Biochemist: The target is an alpha/beta hydrolase family protein from Actinomycetes.

Target sequence: MLVGHSTGGYAVTAATACGLVEPAALCIVDGIVLDDRNASIAEHADVRTTEAADRLRTMFRYGWKADDDQMHAYVEQCVREAGGDWLNAGARPGLVEEVTRRSFMRCGHWWVRRPAIEEVATVTAVEPDAEVFPAVDVYARVTCPMTIVLAEDGFYASRRDEVRAVVDAVPGRRLIDISSNHNVPMTRPADLAAIILNLVRDRAATSTRNVD

Starting nanobody: QVQLQESGGGLVQAGGSLRLSCAASGGSISRYALAWFRQAPGKAREFAAGIIGGGSFADYEDSVKGRFTISRDNAKNTMYLQMNSLKPEDTAVYYCAARRIRGFFPMLFFFLMTYWGKGTQVTVSS

Co-folded model of the target and the binder:
């Protein structure tokens, strides 16, 4: 089973849709593409530019190279400011520090913040006529069981009917609402873990019965 | 297509406050990531504040953090920027901007804006 949150939700969907992986199931946590292909193509062109890449580096510190002091100072700042930050307000104790530290990879003498901008550019380099494209038609290519976990105060809260349409299009797809902001893994980690464990148990029980 | 109109700009003394409004038409702002950008004379346009989702997520440029508050009222189809403790350096044309919310790179929406207002002048005298 593959689980993806936010942009990672599209990443696991795309990998499955293009046949790169064949998971037993998908669990998509507040990371859905809902626009039709024409609308998505019209707005996707902006993400392909060098200017977009430069803004990603500046705004999100993607690929930022930090020494030890800079990395520690940044982590401390993120923890200090978490209460005023929508994504991290209500996050479980210690998770903001842990996740911020994990966003850095050790590279020689440097800490490099993930993702690298080149990795982001690879995702944005998708051609408009590709069979797998960040649009709602991607779900027609997903044949495995899929559960969408929708954050009730998240990025898609106002578009729940469209999410339901994706779920209702294929028998056995599920929609689970969770009382959380977009950052479900940080604000409802126990509830999310319970959802994932139940999906794994349901899949294992079904596979055992079918083998008989 | 959404259309955006700013209001609330003007002249204010340093240390004062202003509230900018961005009224939207032709689409519900609930489906959009919204932001304020500003352009000081002779400078590039820069991100000031952004808001996403049902109005809960907000992010700010470091120089305005703690002084500016972005908000939205989906029922009035309007976004706001409350600007407190204004400094002469805040003098700029302020633009509201919008981009359709998508699952692909939701955090990128603030700087890859598709729809722009015409701008409103804010002048902070010393």
């Amino acid at each position: 089973m593959l689980v993806g949150h936010s942009t990672g939700g599209y990443a696991v969907t795309a990998a499955t849709a293009c046949g790169l992986v064949e998971p037993a199931a998908l669990c998509i946590v507040d990371g859905i593409v809902l626009d039709d292909r024409n609308a998505s193509i019209a707005e996707h062109a902006d993400v392909r530019t060098t200017e977009a890449a430069d803004r990603l580096r500046t705004m999100f510190r993607y690929g930022w190279k930090a020494d030890d002091d800079q990395m520690h100072a940044y982590v401390e700042q993120c923890v200090r400011e978490a209460g005023g930050d929508w994504l991290n307000a209500g996050a479980r104790p210690g998770l903001v520090e842990e996740v911020t530290r994990r966003s850095f990879m050790r590279c020689g003498h440097w800490w490099v913040r993930r993702p690298a901008i080149e990795e982001v550019a690879t995702v944005t380099a998708v051609e408009p006529d590709a069979e797998v494209f960040p649009a709602v038609d991607v779900y027609a290519r997903v044949t495995c069981p899929m559960t969408i976990v929708l954050a009730e105060d998240g990025f898609y809260a106002s578009r729940r009917d469209e999410v339901r349409a994706v779920v209702d299009a294929v028998p056995g797809r599920r929609l689970i609402d969770i009382s959380s902001n977009h950052n479900v893994p940080m604000t409802r980690p126990a509830d999310l873990a319970a959802i994932i464990l139940n999906l794994v148990r349901d899949r294992a029980a079904t596979s055992t019965r079918n083998v008989d | 297509q959404v259309q955006l109109q700013e209001s609330g700009g003007g002249l204010v003394q340093a240390g004062g406050s202003l509230r900018l409004s961005c009224a939207a038409s032709g689409g519900s702002i609930s489906r959009y990531a919204l932001a304020w950008f500003r352009q000081a004379p002779g400078k590039a346009r820069e991100f000031a504040a952004g808001i996403i989702g049902g109005g809960s997520f907000a992010d700010y440029e470091d120089s305005v953090k703690g002084r500016f508050t972005i908000s939205r009222d989906n029922a009035k189809n309007t976004m706001y920027l409350q600007m407190n403790s204004l400094k002469p350096e805040d003098t700029a044309v302020y633009y509201c901007a919008a981009r359709r919310i998508r699952g692909f790179f939701p955090m990128l929406f603030f700087f890859l804006m598709t729809y722009w207002g015409k701008g409103t002048q804010v002048t902070v005298s010393s």

Structural biologist: All structures and binding effects here are computed, not measured.

Biochemist: Numbering each chain sequentially, what does Ala58Ile + Phe104Trp do for the binder?

Structural biologist: It scores about level with the parent sequence, which stays. Position 58 in CDR2 makes no steady contact either way. In CDR3, Trp104 keeps phenylalanine's packing against target Tyr10, His44, Val123, Thr124 and Pro134, adding Val47 and a backbone hydrogen bond to Thr7. Meanwhile, binder Phe111 loses target Phe60.

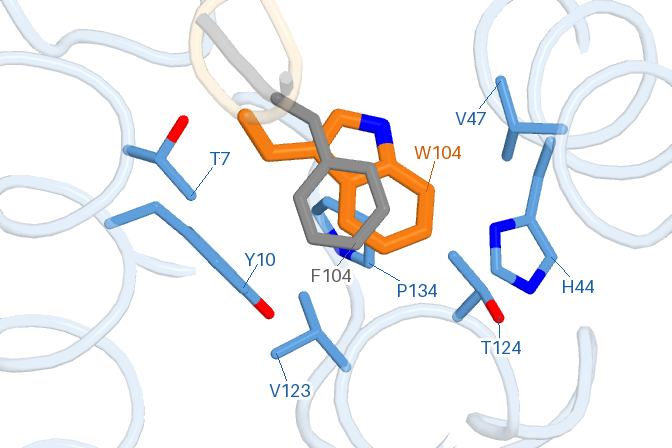
Phe104Trp near target Thr7, Tyr10 and Val47, with the old side chain gray, the new one orange and target residues blue. Each close-up shows one of several predicted models, with close polar atoms joined by dashes; the discussion ignores those that don't recur across predictions.

Biochemist: What about Ser56Phe + Arg100Lys + Phe105Asp?

Structural biologist: That is expected to hurt, and it yields no reliable pose. In the parent sequence, Ser56 hydrogen-bonds to target Asp153, Arg100 pairs with target Asp35, and Phe105 rests against target Val120, Val123 and Thr124. A carboxylate plausibly suits that largely nonpolar patch poorly.

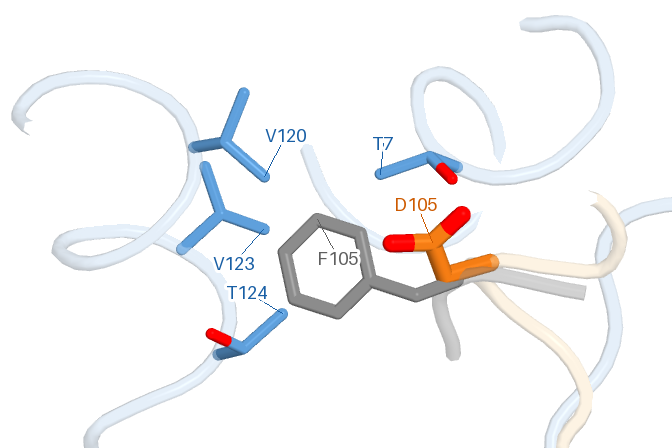
Phe105Asp with target Val120, Val123 and Thr124.

Biochemist: And Arg31Tyr + Gly103Ser + Phe105Arg?

Structural biologist: It scores below the parent sequence, and its placement is uncertain. It removes the charge that pairs Arg31 with target Glu162, puts a charge in place of the Phe105 ring, and adds a side chain where Gly103's backbone bonds to target Ile32 and Tyr156. Any of these could matter.

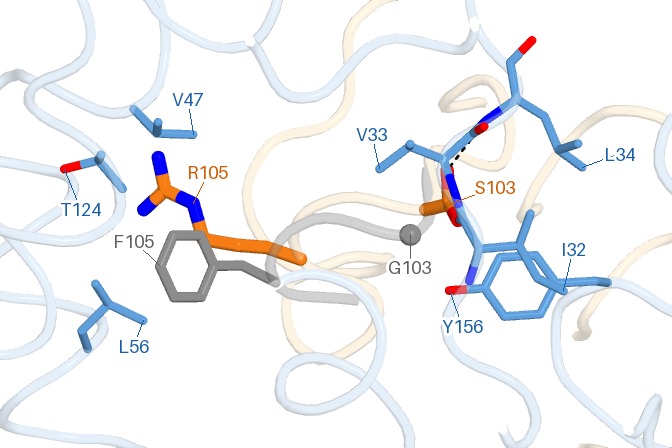
Phe105Arg and Gly103Ser with target Ile32, Thr124 and Tyr156.

Biochemist: How does Arg31Gln + Arg99Tyr + Thr114His fare?

Structural biologist: It is expected to hurt. Binder Arg31 and Arg99 form salt bridges to target Glu162 and Asp46, while Thr114 only grazes target Glu43 and Asp46. The new contacts are unclear, but losing positive charge beside these acids may be costly.

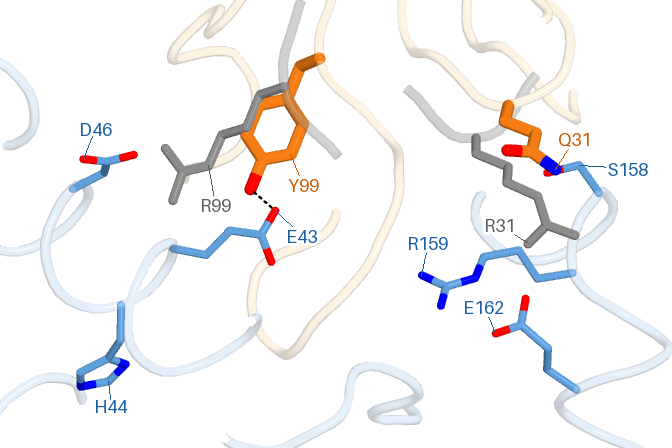
Arg31Gln and Arg99Tyr with target Glu43, Asp46 and Glu162.

Biochemist: What happens with Arg99Lys + Ile101Lys?

Structural biologist: This variant scores below the parent sequence, without a dependable pose. Lys99 keeps the charge facing target Asp46 but lacks arginine's hydrogen-bonding geometry. Ile101's backbone bonds to target Arg159, so lysine there might meet repulsion.

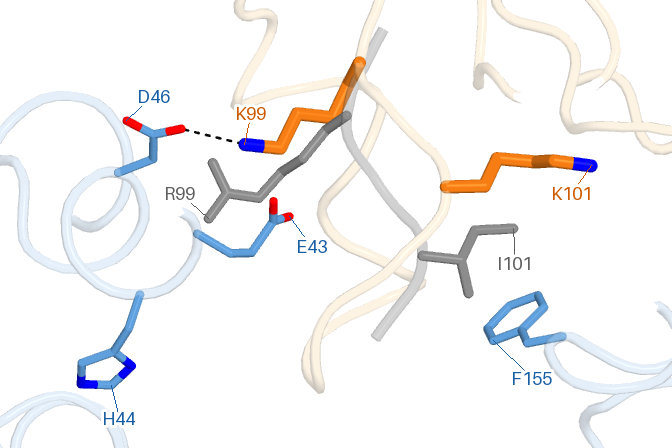
Ile101Lys and Arg99Lys with target Glu43, Asp46 and Phe155.

Biochemist: And Ile101Met + Leu108Phe + Phe111Asp?

Structural biologist: It is expected to hurt, and cannot be placed with confidence. Binder Leu108 and Phe111 normally cover target Leu56, Met59 and Phe60, a greasy helical surface. Aspartate seems a poor partner for it, though the reshaped side chains at 101 and 108 may contribute.

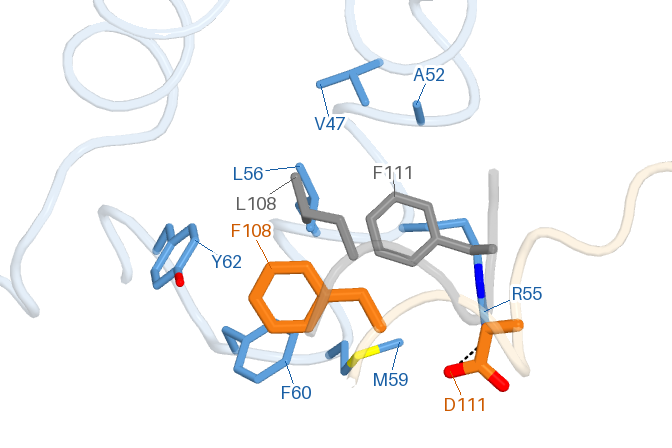
Phe111Asp and Leu108Phe with target Leu56, Met59 and Phe60.

Biochemist: What of Arg99Tyr + Arg102His + Gly103Arg?

Structural biologist: It scores below the parent sequence. Binder Arg102 forms salt bridges with target Asp35 and Glu43 and hydrogen-bonds to the backbone of Ala39 and Ser40. The shorter, mostly neutral histidine probably cannot do all that. Arg99's charge also goes, and position 103 becomes bulky, but no trustworthy pose shows the consequences.

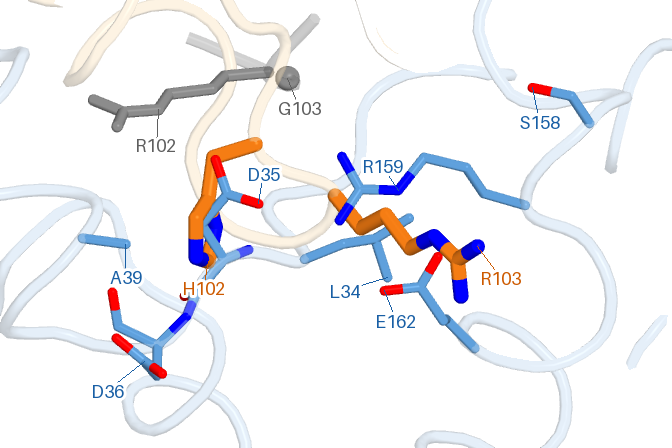
Gly103Arg and Arg102His laid onto the parent sequence's pose, with target Asp35, Ala39 and Arg159.

Biochemist: How about Gly55Ser + Ile101Leu + Pro106Ile?

Structural biologist: It scores above the parent sequence and replaces it. Ser55 brushes target Asp153 and Gly154, where glycine had no steady contact. Leu101 keeps the backbone bond to target Arg159, and Ile106, like proline, lies against target Phe155.

The pose shifts: binder Ser56 gains a backbone bond to target Asp153, and Phe104 reaches target Val33. However, binder Ile52, Arg100 and Gly103 lose their respective links to target Phe155, Asp35 and Ile32. Removing proline may let the loop settle differently, but the contacts don't clearly explain the gain.

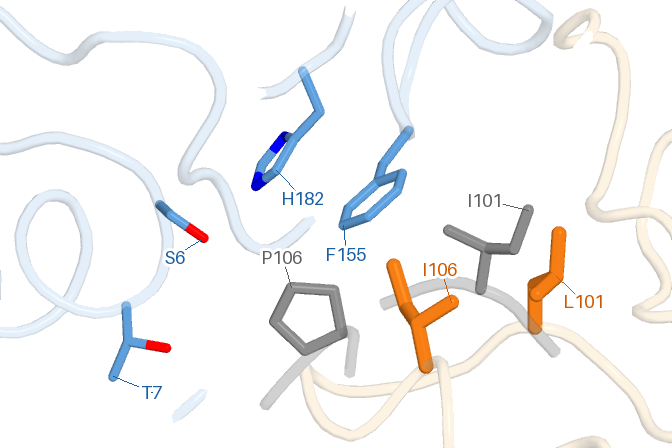
Pro106Ile and Ile101Leu with target Thr7, Phe155 and His182.

Biochemist: What does Gly54Leu + Ser55Met + Phe104Tyr do from there?

Structural biologist: It is expected to hurt, and leaves the pose unresolved. Small Gly54 and Ser55 skim target Ser158, Asp153 and Gly154, so larger residues might crowd that loop. Tyrosine also adds a hydroxyl where Phe104 meets target Tyr10 and Val33.

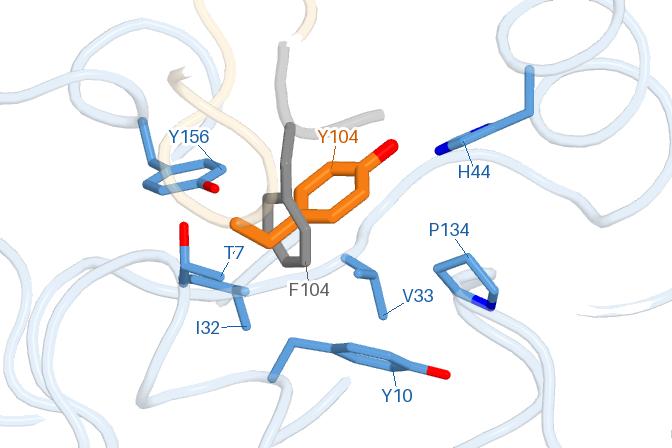
Phe104Tyr with target Tyr10, Val33 and Pro134.

Biochemist: And Arg99His + Phe111Thr?

Structural biologist: The pair scores below the parent sequence, with no convincing pose. Arg99 here bridges target Glu43 and Asp46, and Phe111 leans on target Arg55 and Met59. The mutations presumably sacrifice both charge pairing and nonpolar coverage.

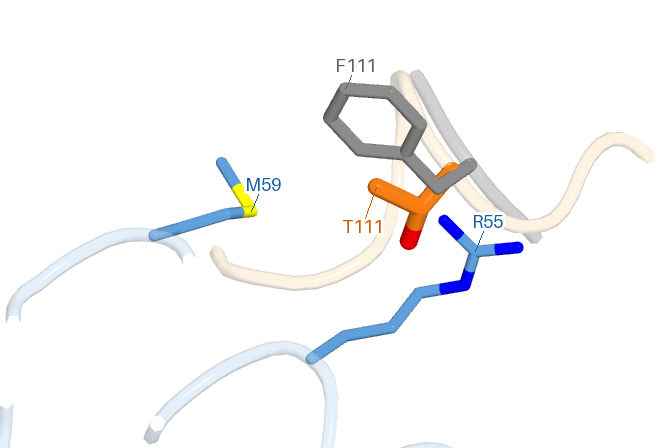
Phe111Thr laid onto the parent sequence's pose, with target Arg55 and Met59.

Biochemist: What about Leu101Phe + Gly103Glu + Phe111Ile?

Structural biologist: It is expected to hurt. In a shifted pose, Phe101 trades the backbone bond to target Arg159 for packing on Phe155, and Ile111 adds target Ala52, Leu56 and Phe60. Where glycine made only light contact, Glu103 engages target Val33, Leu34 and Tyr156 and pairs with Arg159. It also sits near target Asp35, a like charge, and binder Ser56 loses its backbone bond to target Asp153. Those costs may outweigh the added contacts.

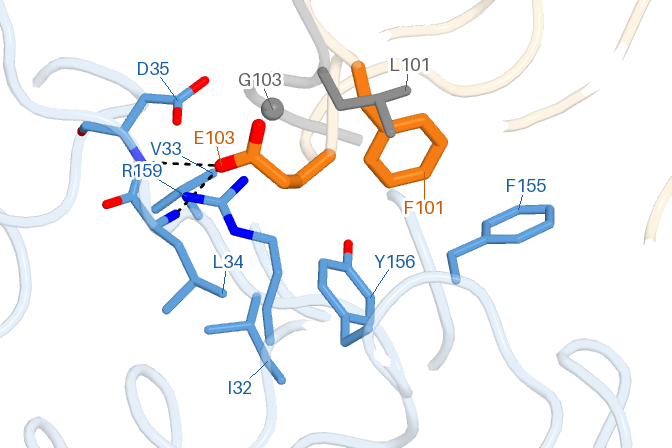
Gly103Glu and Leu101Phe with target Asp35, Phe155 and Arg159, the old binder laid onto the new pose.

Biochemist: How does Ala33Val + Phe57Tyr fare?

Structural biologist: It is expected to help, and becomes the parent sequence. Tyr57 keeps phenylalanine's contact with target Trp86 and adds Leu87. Binder Met107 also gains target Leu87, and Ile52 regains target Phe155. Binder position 33 has no steady target contact before or after, though an indirect contribution is possible.

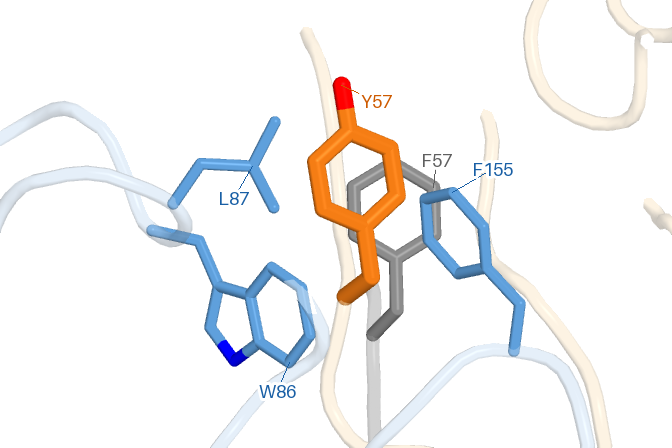
Phe57Tyr with target Trp86, Leu87 and Phe155.

Biochemist: And Phe104Leu + Phe109Leu?

Structural biologist: This scores far above the parent sequence and is carried forward. Leu104 keeps target Tyr10, Val33 and Pro134 but drops Val123, while Leu109 gives up phenylalanine's contacts with target Glu43 and Val47. Binder Phe105 gains target Thr7, and Ser56 loses a hydrogen bond to target Trp86. Smaller hydrophobic residues may let CDR3 seat better, but the contacts don't account for so large a gain.

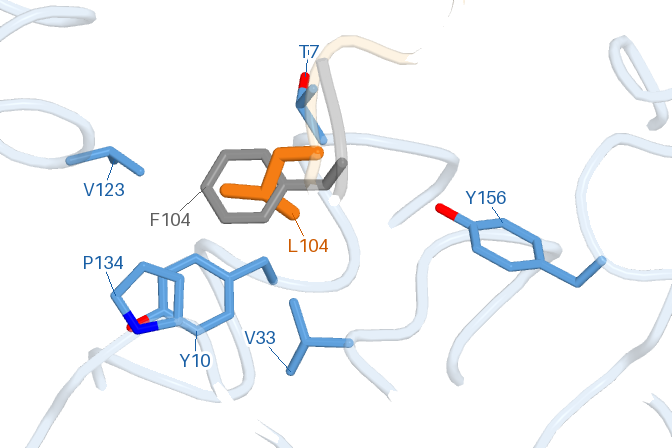
Phe104Leu with target Tyr10, Val33 and Pro134.

Biochemist: What happens with Ser56Phe + Ile106Arg?

Structural biologist: It is expected to hurt badly, and no reliable pose emerges. Phenylalanine removes the hydroxyl where Ser56 hydrogen-bonds to target Asp153, and arginine puts a charge where Ile106 meets target Phe155. Either mismatch could be responsible.

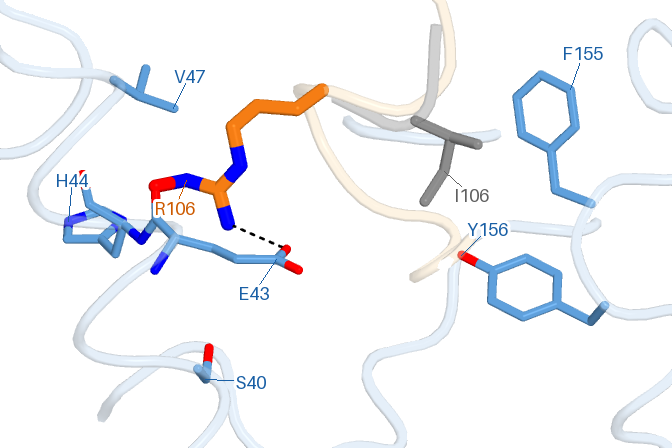
Ile106Arg with target Glu43, Phe155 and Tyr156.

Biochemist: And Ser30Thr + Ser55Arg + Phe111Tyr?

Structural biologist: It scores far below the parent sequence. Arg55 adds a salt bridge to serine's contact with target Asp153, but binder Ser56 loses its hydrogen bonds to that residue. Thr30 loses the backbone bond to target Ser158, while Tyr111 keeps target Arg55 and Met59. Binder Tyr57 loses target Leu87, though Met107 gains target Trp86. The new salt bridge apparently cannot repay the losses.

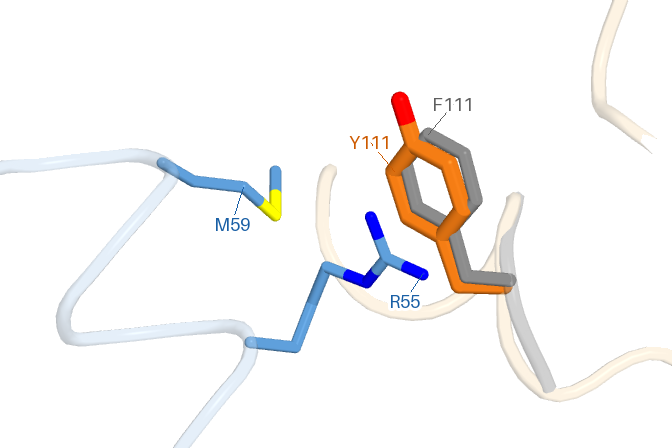
Phe111Tyr with target Arg55 and Met59.

Biochemist: Which design comes out best?

Structural biologist: The one carrying Ala33Val + Gly55Ser + Phe57Tyr + Ile101Leu + Phe104Leu + Pro106Ile + Phe109Leu. It scores far above the start, with a confidently predicted interface.

Its sequence: QVQLQESGGGLVQAGGSLRLSCAASGGSISRYVLAWFRQAPGKAREFAAGIIGGSSYADYEDSVKGRFTISRDNAKNTMYLQMNSLKPEDTAVYYCAARRLRGLFIMLLFFLMTYWGKGTQVTVSS

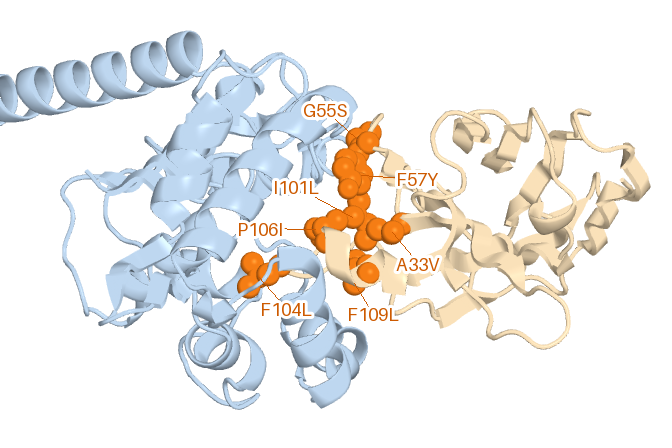
The whole final complex, target pale blue and binder pale orange, with side chains that differ from the start as orange spheres.

Biochemist: So what does this target want from a binder?

Structural biologist: The predictions favor a hydrophobic CDR3 stretch: Leu104 against target Tyr10, Val33 and Pro134, Ile106 and Met107 against target Phe155, and Phe105, Leu108 and Phe111 along the target's helices. Around it, they favor arginines at 31, 99 and 102 facing target Glu162, Asp46 and Asp35, small polar residues at 55 and 56 beside target Asp153, and Tyr57 against target Trp86 and Leu87. Binder Ser30 and Leu101 supply backbone bonds to target Ser158 and Arg159.

They disfavor charges at 105, 106 or 111, replacing those arginines, and bulk at 54 to 56 or 103. Since every variant combines mutations, each positional preference remains an inference.